Client: The target is a TetR family transcriptional regulator C-terminal domain-containing protein.

Target sequence: EHDLLLVEPSPASTPDEQLRESLRRVADPGLLTTPYLSLRLHLWALAQADEEFARINAAAFDRYLQGLAALIGNAVSGLSQDESRERAADIVVVQNGMWLTTLLGIDKAAIERGIARTEEIAFAPSRHQAGS

Starting minibinder sequence: DLREKAIEAADEIKEVADEIVEILAGKGRSSKVAIAFDDLVKYIFDDELNDDDLTYEDLNDMKIILNFLKEIKEELKK

Predicted structure:
């Protein structure tokens, strides 16, 4: 039920702090360990070959996406649900790249740049507001 | 004490993996898919490190894997 990467709402922290902490968790080697990332990657391969693993992967993605979208919507005023979900989806694309970089052992600085990108996506001005 | 906790975690991982394989078999999934899943779990979980080189980081890895396998099991029951 509790997603490993998402901070649960708490009166002890602001929505902005909750979102920023959740985005930073991708860089925590105690959470995204090499065995876990390897298992996730191999399950992607099984999902291409088997409908039940495809359903499991899709359900996990949807659960994470919904939680992240909620954090974004709580932290950034003026977003519709669709806008929050779109930002969450874009963030996941960047996070997948960061996960592969972590698994390949390429560069910790690339991970930190990826976190900065996800923060830019999460906190961007609303497209409706930009048109005003 | 660390060793005892790691053995318990390893046993739980094996139990959950076996349950997942059993559920897949009950759903009529090919033995090929069930075997691939079982091999993947065993490949990722290095049984040879259970007793001699264990750290608290290794135990944390096992707990994360165990939690993820439990989530897979619950999704398969649906």
């Amino acid at each position: 039920e509790h997603d490993l990467l998402l901070v649960e709402p708490s009166p002890a922290s602001t929505p902005d702090e909750q979102l920023r902490e959740s985005l930073r968790r991708v860089a925590d080697p105690g959470l995204l360990t090499t065995p876990y990332l390897s298992l996730r990657l191999h399950l992607w391969a099984l999902a291409q070959a088997d409908e039940e693993f495809a359903r499991i992967n899709a359900a996990a993605f949807d659960r994470y996406l919904q939680g992240l979208a909620a954090l974004i919507g709580n932290a950034v005023s003026g977003l519709s649900q669709d806008e929050s979900r779109e930002r969450a989806a874009d963030i996941v694309v960047v996070q997948n790249g960061m996960w592969l970089t972590t698994l390949l052992g390429i560069d910790k600085a690339a991970i930190e740049r990826g976190i900065a990108r996800t923060e830019e996506i999460a906190f961007a001005p609303s497209r409706h507001q930009a048109g005003s | 004490d660390l060793r005892e906790k790691a053995i318990e975690a390893a046993d739980e991982i094996k139990e959950v993996a076996d349950e997942i394989v059993e559920i897949l078999a009950g759903k009529g999934r090919s033995s090929k898919v069930a075997i691939a899943f079982d091999d993947l779990v065993k490949y990722i979980f290095d049984d040879e490190l259970n007793d001699d080189d264990l750290t608290y980081e290794d135990l944390n890895d096992m707990k994360i894997i165990l939690n993820f396998l439990k989530e897979i099991k619950e999704e398969l029951k649906k």

Consultant: All structures and binding effects discussed here are inferred by computation, not observed.

Client: What would you expect from editing the binder's Glu71 to Thr and Lys78 to Ser?

Consultant: Expect roughly unchanged binding. In helix 3, Glu71 only grazes the target's His2 and Arg63, while Thr rests against target Glu1. At the binder's tail, Lys78 and Ser alike just brush target Arg55. Both positions look peripheral. The starting design remains the baseline, the best design so far, on which each mutant is built.

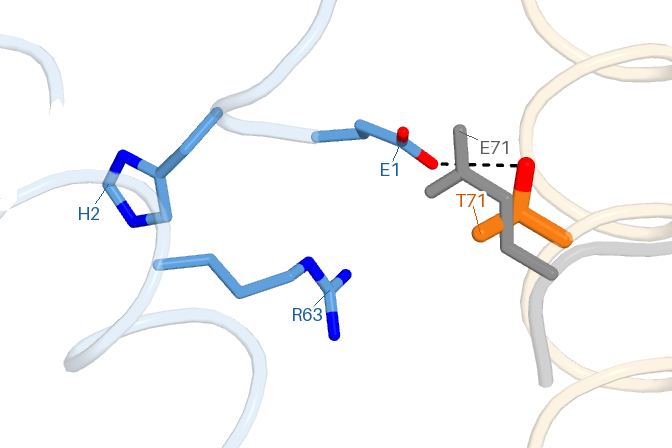
Glu71 to Thr, with the old side chain gray, the new one orange, and target Glu1, His2 and Arg63 blue. Here and below, any dashes link polar atoms that lie close in one sampled model; a bond that most other predictions lack is treated as absent in the text.

Client: I only have budget for improvements. Does Ile65 to Leu with Phe68 to His qualify?

Consultant: It doesn't; predicted binding goes down. In helix 3, Ile65 lies against the target's Pro35 and Tyr36, and Phe68 nestles among its Tyr36, Leu39, Arg40 and Leu43. The mutant has no reliable docked structure. Polar His may suit that largely hydrophobic patch poorly, though either edit could be responsible.

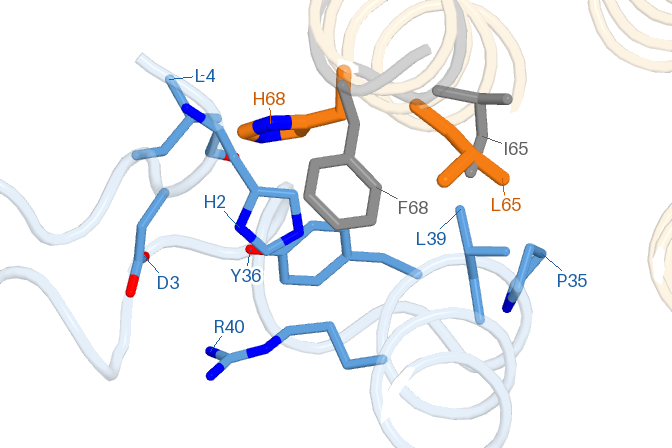
Phe68 to His and Ile65 to Leu, with target Pro35, Tyr36, Leu39 and Arg40.

Client: Following Val33 to Gln and Ile44 to Val, how does the binder compare with the baseline?

Consultant: It is predicted to bind worse. In helix 2, Val33 meets the target's Asp50 and Phe53, and Ile44 its Pro35 and Leu39. The mutant's placement is uncertain, but adding polarity at one site and shortening the other plausibly weakens nonpolar packing.

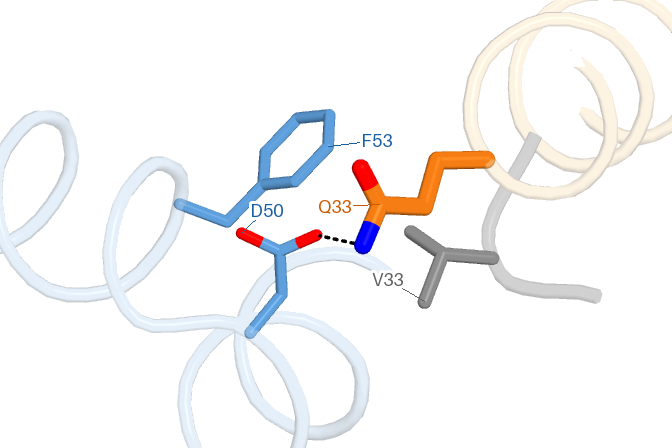
Val33 to Gln, with target Asp50 and Phe53.

Client: Verdict on Phe68 to Leu with Glu75 to Gln?

Consultant: Detrimental, by prediction. Glu75, in helix 3, forms a salt bridge with target Arg63, leans on target Ile56 and makes a backbone hydrogen bond to target Arg55. Gln removes the charge, while Leu removes the ring at 68. Without a dependable model of the complex, I can't apportion the loss.

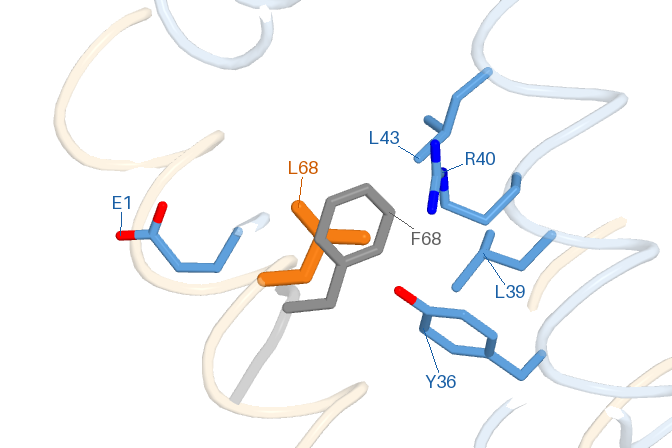
Phe68 to Leu, with target Tyr36, Leu39, Arg40 and Leu43.

Client: Is it correct that Ile64 to Met with Glu75 to Arg outperforms the baseline?

Consultant: No, it is predicted to underperform. Ile64, in helix 3, sits against the target's Leu31 and Tyr36. Flexible Met might fit there less snugly, and Arg at 75 might be repelled by target Arg55 and Arg63. The new contacts are unresolved, so both are inferences.

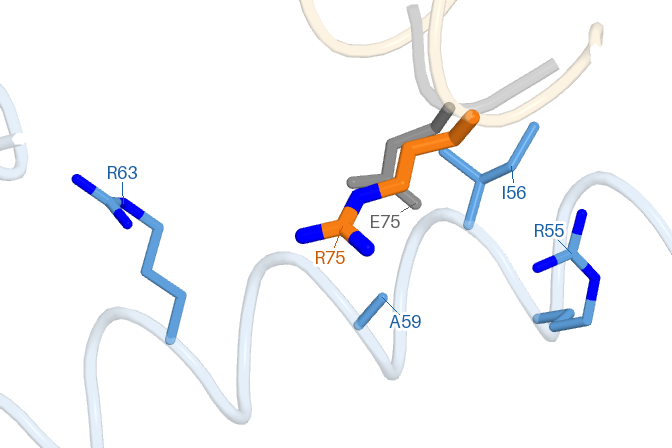
Glu75 to Arg, with target Arg55, Ile56, Ala59 and Arg63.

Client: I'm deciding whether to order Leu40 to Phe with Ile65 to His. Better or worse?

Consultant: Worse; computed binding drops. Leu40, in helix 2, contacts the target's Leu39 and His42. Phe could crowd that spot, while His puts a polar ring beside target Pro35 and Tyr36. No trustworthy bound arrangement emerges to distinguish these possibilities.

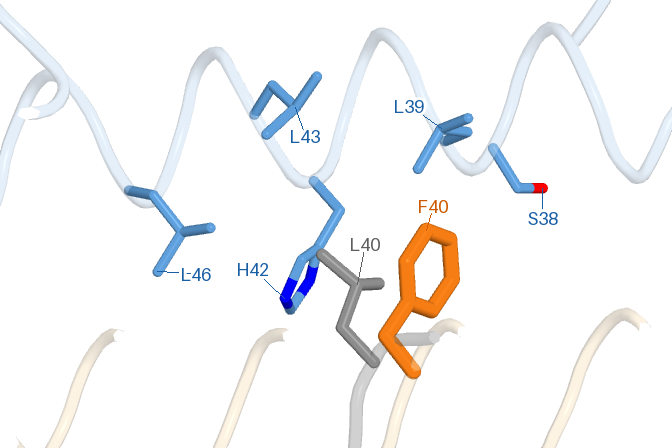
Leu40 to Phe, with target Ser38, Leu39, His42, Leu43 and Leu46.

Client: What would you expect from Asp61 to Gln with Ile64 to Gln?

Consultant: Expect weaker binding, likely. Asp61, in helix 3, rests on target Thr33, and Ile64 covers target Leu31 and Tyr36. This mutant can't be placed with confidence. Losing hydrophobic cover at 64 is a reasonable suspect, but that edit isn't isolated.

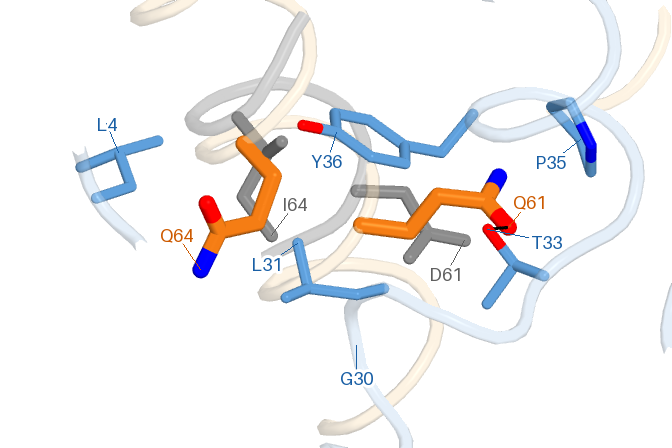
Ile64 to Gln and Asp61 to Gln, with target Gly30, Leu31, Thr33 and Tyr36.

Client: After Phe68 to Trp and Ile72 to Tyr, how does the binder compare?

Consultant: It binds worse than the baseline in the predictions. Ile72 sits one helical turn from Phe68, touching the target's Leu43 and Ile56. Enlarging both neighbors may overfill the space around target Leu43, although where the new rings would settle is unclear.

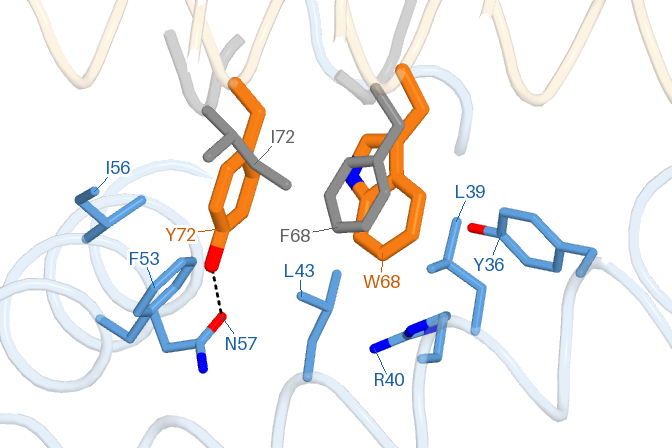
Phe68 to Trp and Ile72 to Tyr, with target Tyr36, Leu39, Leu43, Phe53 and Ile56.

Client: Verdict on Leu40 to Val with Phe68 to Leu?

Consultant: Neutral, as modelled, so the baseline stays. Val40 keeps target His42 but loses target Leu39. Leu68 holds the target's Leu39 and Leu43 while giving up its Tyr36 and Arg40. The ring is evidently dispensable in this pairing, which hints that Glu75 to Gln contributes to the earlier loss with Leu68.

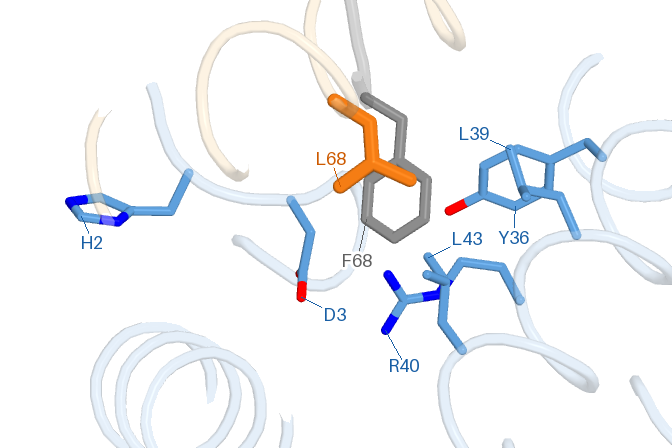
Phe68 to Leu, with target Tyr36, Leu39, Arg40 and Leu43.

Client: Does Phe68 to Ile with Glu75 to Gln beat the baseline?

Consultant: No, it is expected to underperform, and it yields no convincing bound structure. Ile branches close to the backbone and may fill Phe68's site awkwardly. Gln again gives up the salt bridge to target Arg63, perhaps with nothing in return.

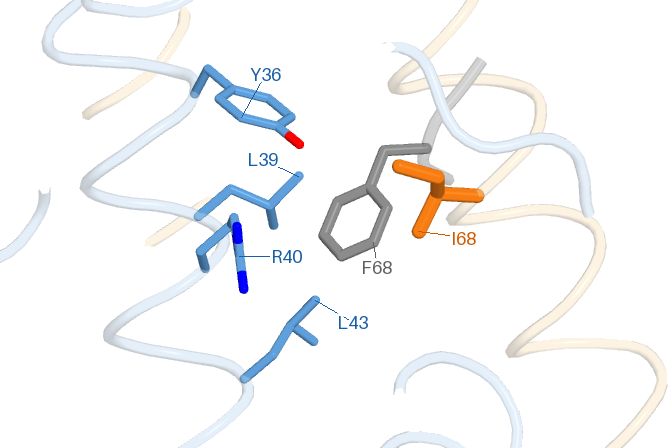
Phe68 to Ile, with target Tyr36, Leu39, Arg40 and Leu43.

Client: I'm considering ordering Glu75 to Leu with Leu76 to Ala. Better or worse?

Consultant: Better; predicted binding improves, and both edits enter the baseline. Leu75 loses the salt bridge but keeps the backbone hydrogen bond to target Arg55 and spreads across the target's Ile56, Ala59 and Ala60. Next door, Leu76 packs against target Ile56, which Ala only skims. Elsewhere, the binder's Leu24 replaces its Lys27 in packing against target Glu52, and its Asp61 eases off target Thr33. Hydrophobic coverage at 75 probably repays the lost charge pair, though Ala76 may contribute.

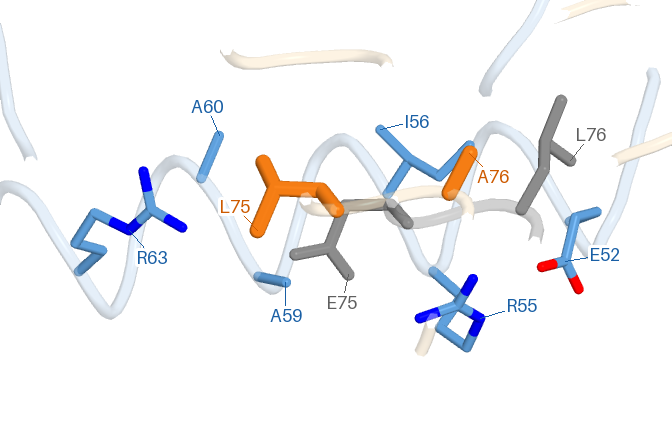
Glu75 to Leu and Leu76 to Ala, with target Arg55, Ile56, Ala59, Ala60 and Arg63.

Client: What would you expect from Lys27 to Arg with Asp61 to Glu?

Consultant: Expect about the same binding, so neither is kept. In helix 1, Arg reproduces Lys27's salt bridge to target Glu52 and its proximity to the like-charged target Arg55. The longer Glu61 reaches the target's Thr33 and Pro35. Binder Ala76 gains contact with target Ile56, but binder Ile72 loses target Leu43, so small shifts may cancel.

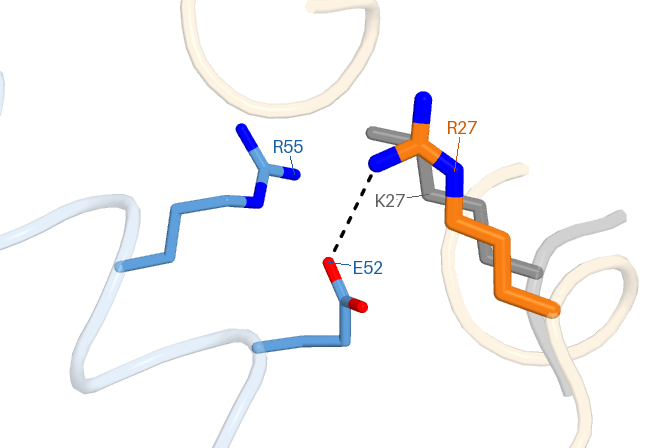
Lys27 to Arg, with target Glu52 and Arg55.

Client: Does Lys32 to Ala with Lys78 to Leu qualify for my budget?

Consultant: It doesn't; computed binding is flat. Position 32, in helix 2, has no lasting contact with the target either way. Leu78 removes a positive charge near target Arg63 but hardly reaches target Arg55, suggesting that the repulsion matters little.

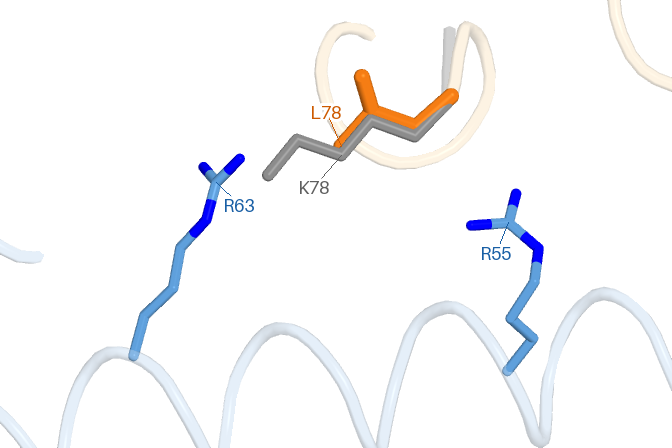
Lys78 to Leu, with target Arg55 and Arg63.

Client: Following Arg29 to Val and Ile65 to Val, how does the binder compare?

Consultant: It is predicted to bind far better, and becomes the baseline. Arg29, in a loop, forms salt bridges with the target's Asp50 and Glu51 and lies against its Glu52. Val drops the bridges and packs against Asp50 and Glu52. Ile65 by now engages only target Tyr36, whereas Val also meets target Pro35.

Elsewhere, binder Phe45 reaches that proline, binder Asn60 hydrogen bonds to target Gly30's backbone, and binder Ile64 loses that glycine. The binder's Lys27 takes back the packing on target Glu52 from Leu24. Smaller side chains may let the binder seat better, but neither edit can claim the gain alone.

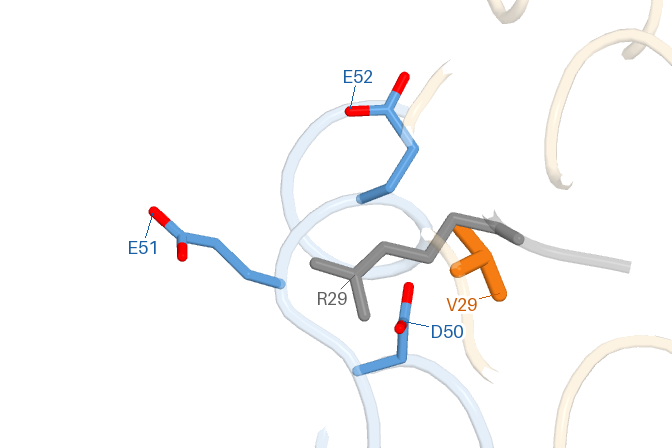
Arg29 to Val, with target Asp50, Glu51 and Glu52.

Client: Verdict on Ala36 to Ser with Leu40 to Gln?

Consultant: Beneficial, by prediction, and both carry forward. In helix 2, Ala36 merely grazes target Leu46, while Ser hydrogen bonds to target His42 through both backbone and side chain. Gln40 preserves Leu's packing against the target's Leu39 and His42. Binder Ile64 regains target Gly30, although binder Asn60 loses its bond there and binder Asp61 slips from target Thr33. A polar partner for the histidine plausibly helps, but the edits aren't separated.

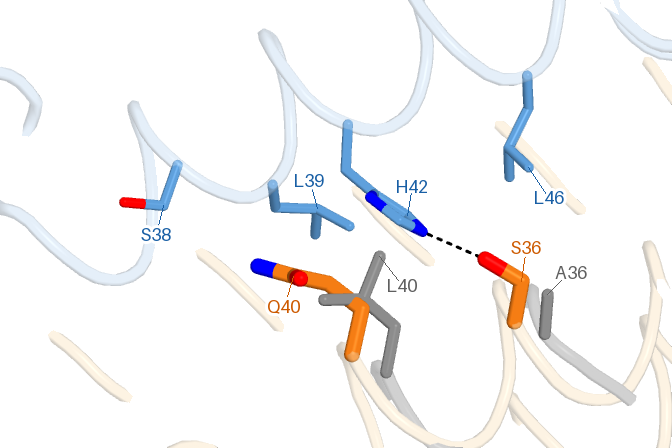
Leu40 to Gln and Ala36 to Ser, with target Ser38, Leu39, His42 and Leu46.

Client: Is it correct that Asp47 to Met with Asp61 to Gln outperforms the baseline?

Consultant: No, it underperforms in the predictions. Asp47, in helix 2, has no stable target contact, and Met reaches target Thr34. Gln61 settles on target Thr33, which Asp only brushes. Binder Ile44 gains target Leu39, while binder Phe45 loses target Pro35. These contacts don't readily explain the decline.

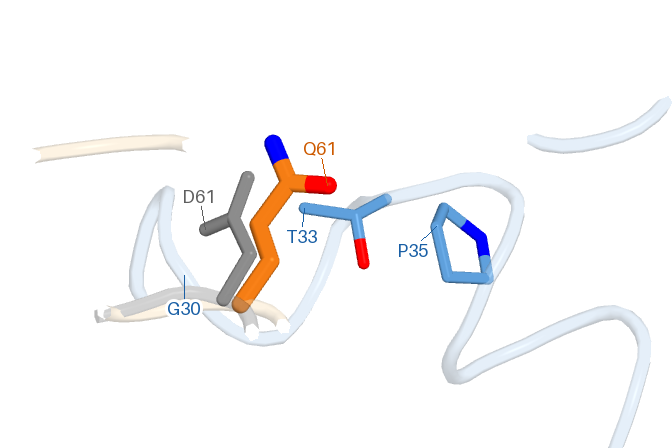
Asp61 to Gln, with target Gly30, Thr33 and Pro35.

Client: Before I order Ile44 to Ser with Asn60 to His, is it better or worse?

Consultant: Worse; modelled binding drops. Ile44 rests on target Pro35, and Ser holds no consistent contact. In helix 3, His60 stays as marginal to target Gly30 as Asn. Binder Val41 and Asp61 pick up target Leu39 and Thr33 respectively, while binder Ile64 loses target Gly30. Losing cover on the proline seems the likelier cause.

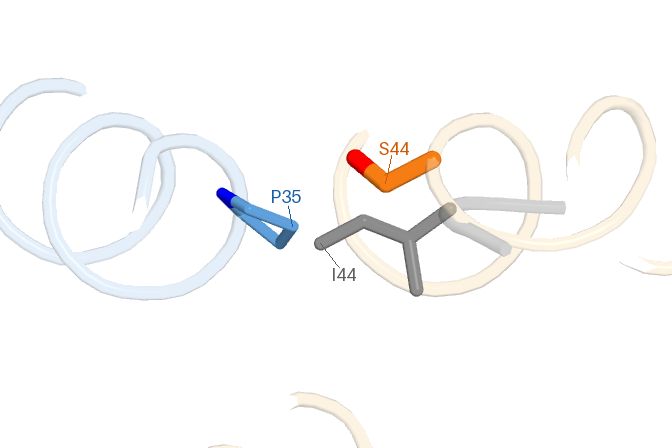
Ile44 to Ser, with target Pro35.

Client: What would you expect from Val29 to Thr with Asp61 to Gln?

Consultant: Expect roughly unchanged binding, leaving the baseline in place. Thr, shaped like Val, stays against target Asp50 and adds a hydrogen bond to it. However, target Glu52 loses both that residue's packing and its salt bridge with binder Lys27. Gln61 meets target Thr33, and binder Leu24 gains target Ile56. The trades may balance.

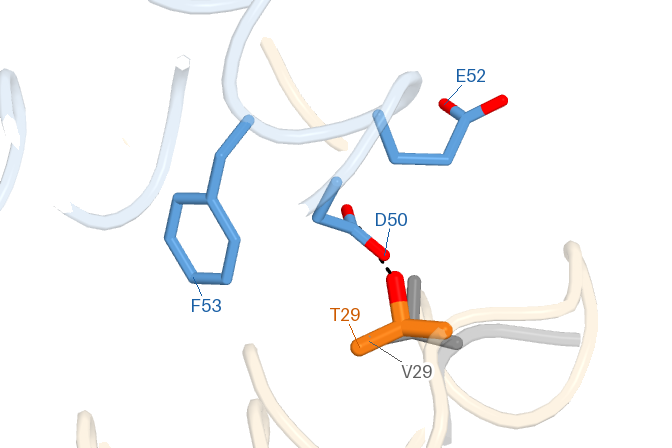
Val29 to Thr, with target Asp50, Glu52 and Phe53.

Client: Which design is best overall?

Consultant: The one combining Arg29 to Val, Ala36 to Ser, Leu40 to Gln, Ile65 to Val, Glu75 to Leu and Leu76 to Ala. It is predicted to bind far better than the start, with a confidently modelled interface.

Final sequence: DLREKAIEAADEIKEVADEIVEILAGKGVSSKVAISFDDQVKYIFDDELNDDDLTYEDLNDMKIVLNFLKEIKELAKK

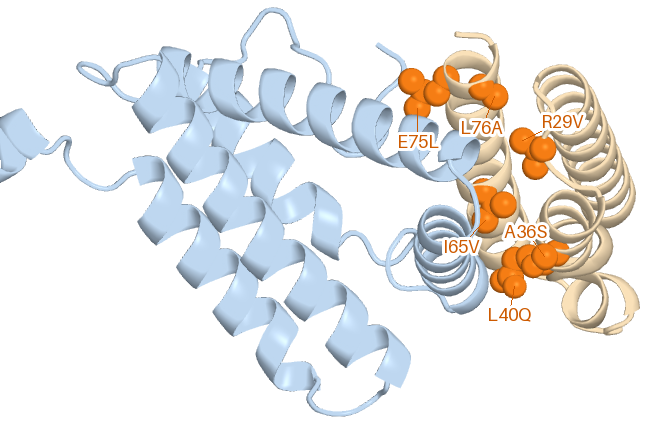
The whole final complex, with the target pale blue, the binder pale orange and side chains that differ from the start as orange spheres.

Client: So what does this target want from a binder?

Consultant: The predictions favor a mostly hydrophobic face on helices 2 and 3. The binder's Val33, Phe37, Phe68 and Ile72, with Leu24 from helix 1, cover the target's Leu39, Leu43, Leu46, Phe53 and Ile56, though Leu24 and Phe37 are never varied. The binder's Ile44, Phe45, Ile64 and Val65 cover the region around target Pro35 and Tyr36.

Around that core, they favor a compact Val or Thr at binder position 29, and Leu75 with Ala76 by the target's Ile56, Ala59 and Ala60. Both regions improve while surrendering salt bridges. Polarity suits particular places: binder Ser36 with Gln40 beside target His42, and Lys or Arg at 27 opposite target Glu52.

They disfavor mutants with polar residues at binder positions 33, 44, 64, 65 or 68, bigger rings at 40, 68 and 72, Gln or Arg at 75, or Met at 47 or 64. Edits at 32, 71 and 78 offer little. Since the edits all come in pairs, each single-position preference remains an inference.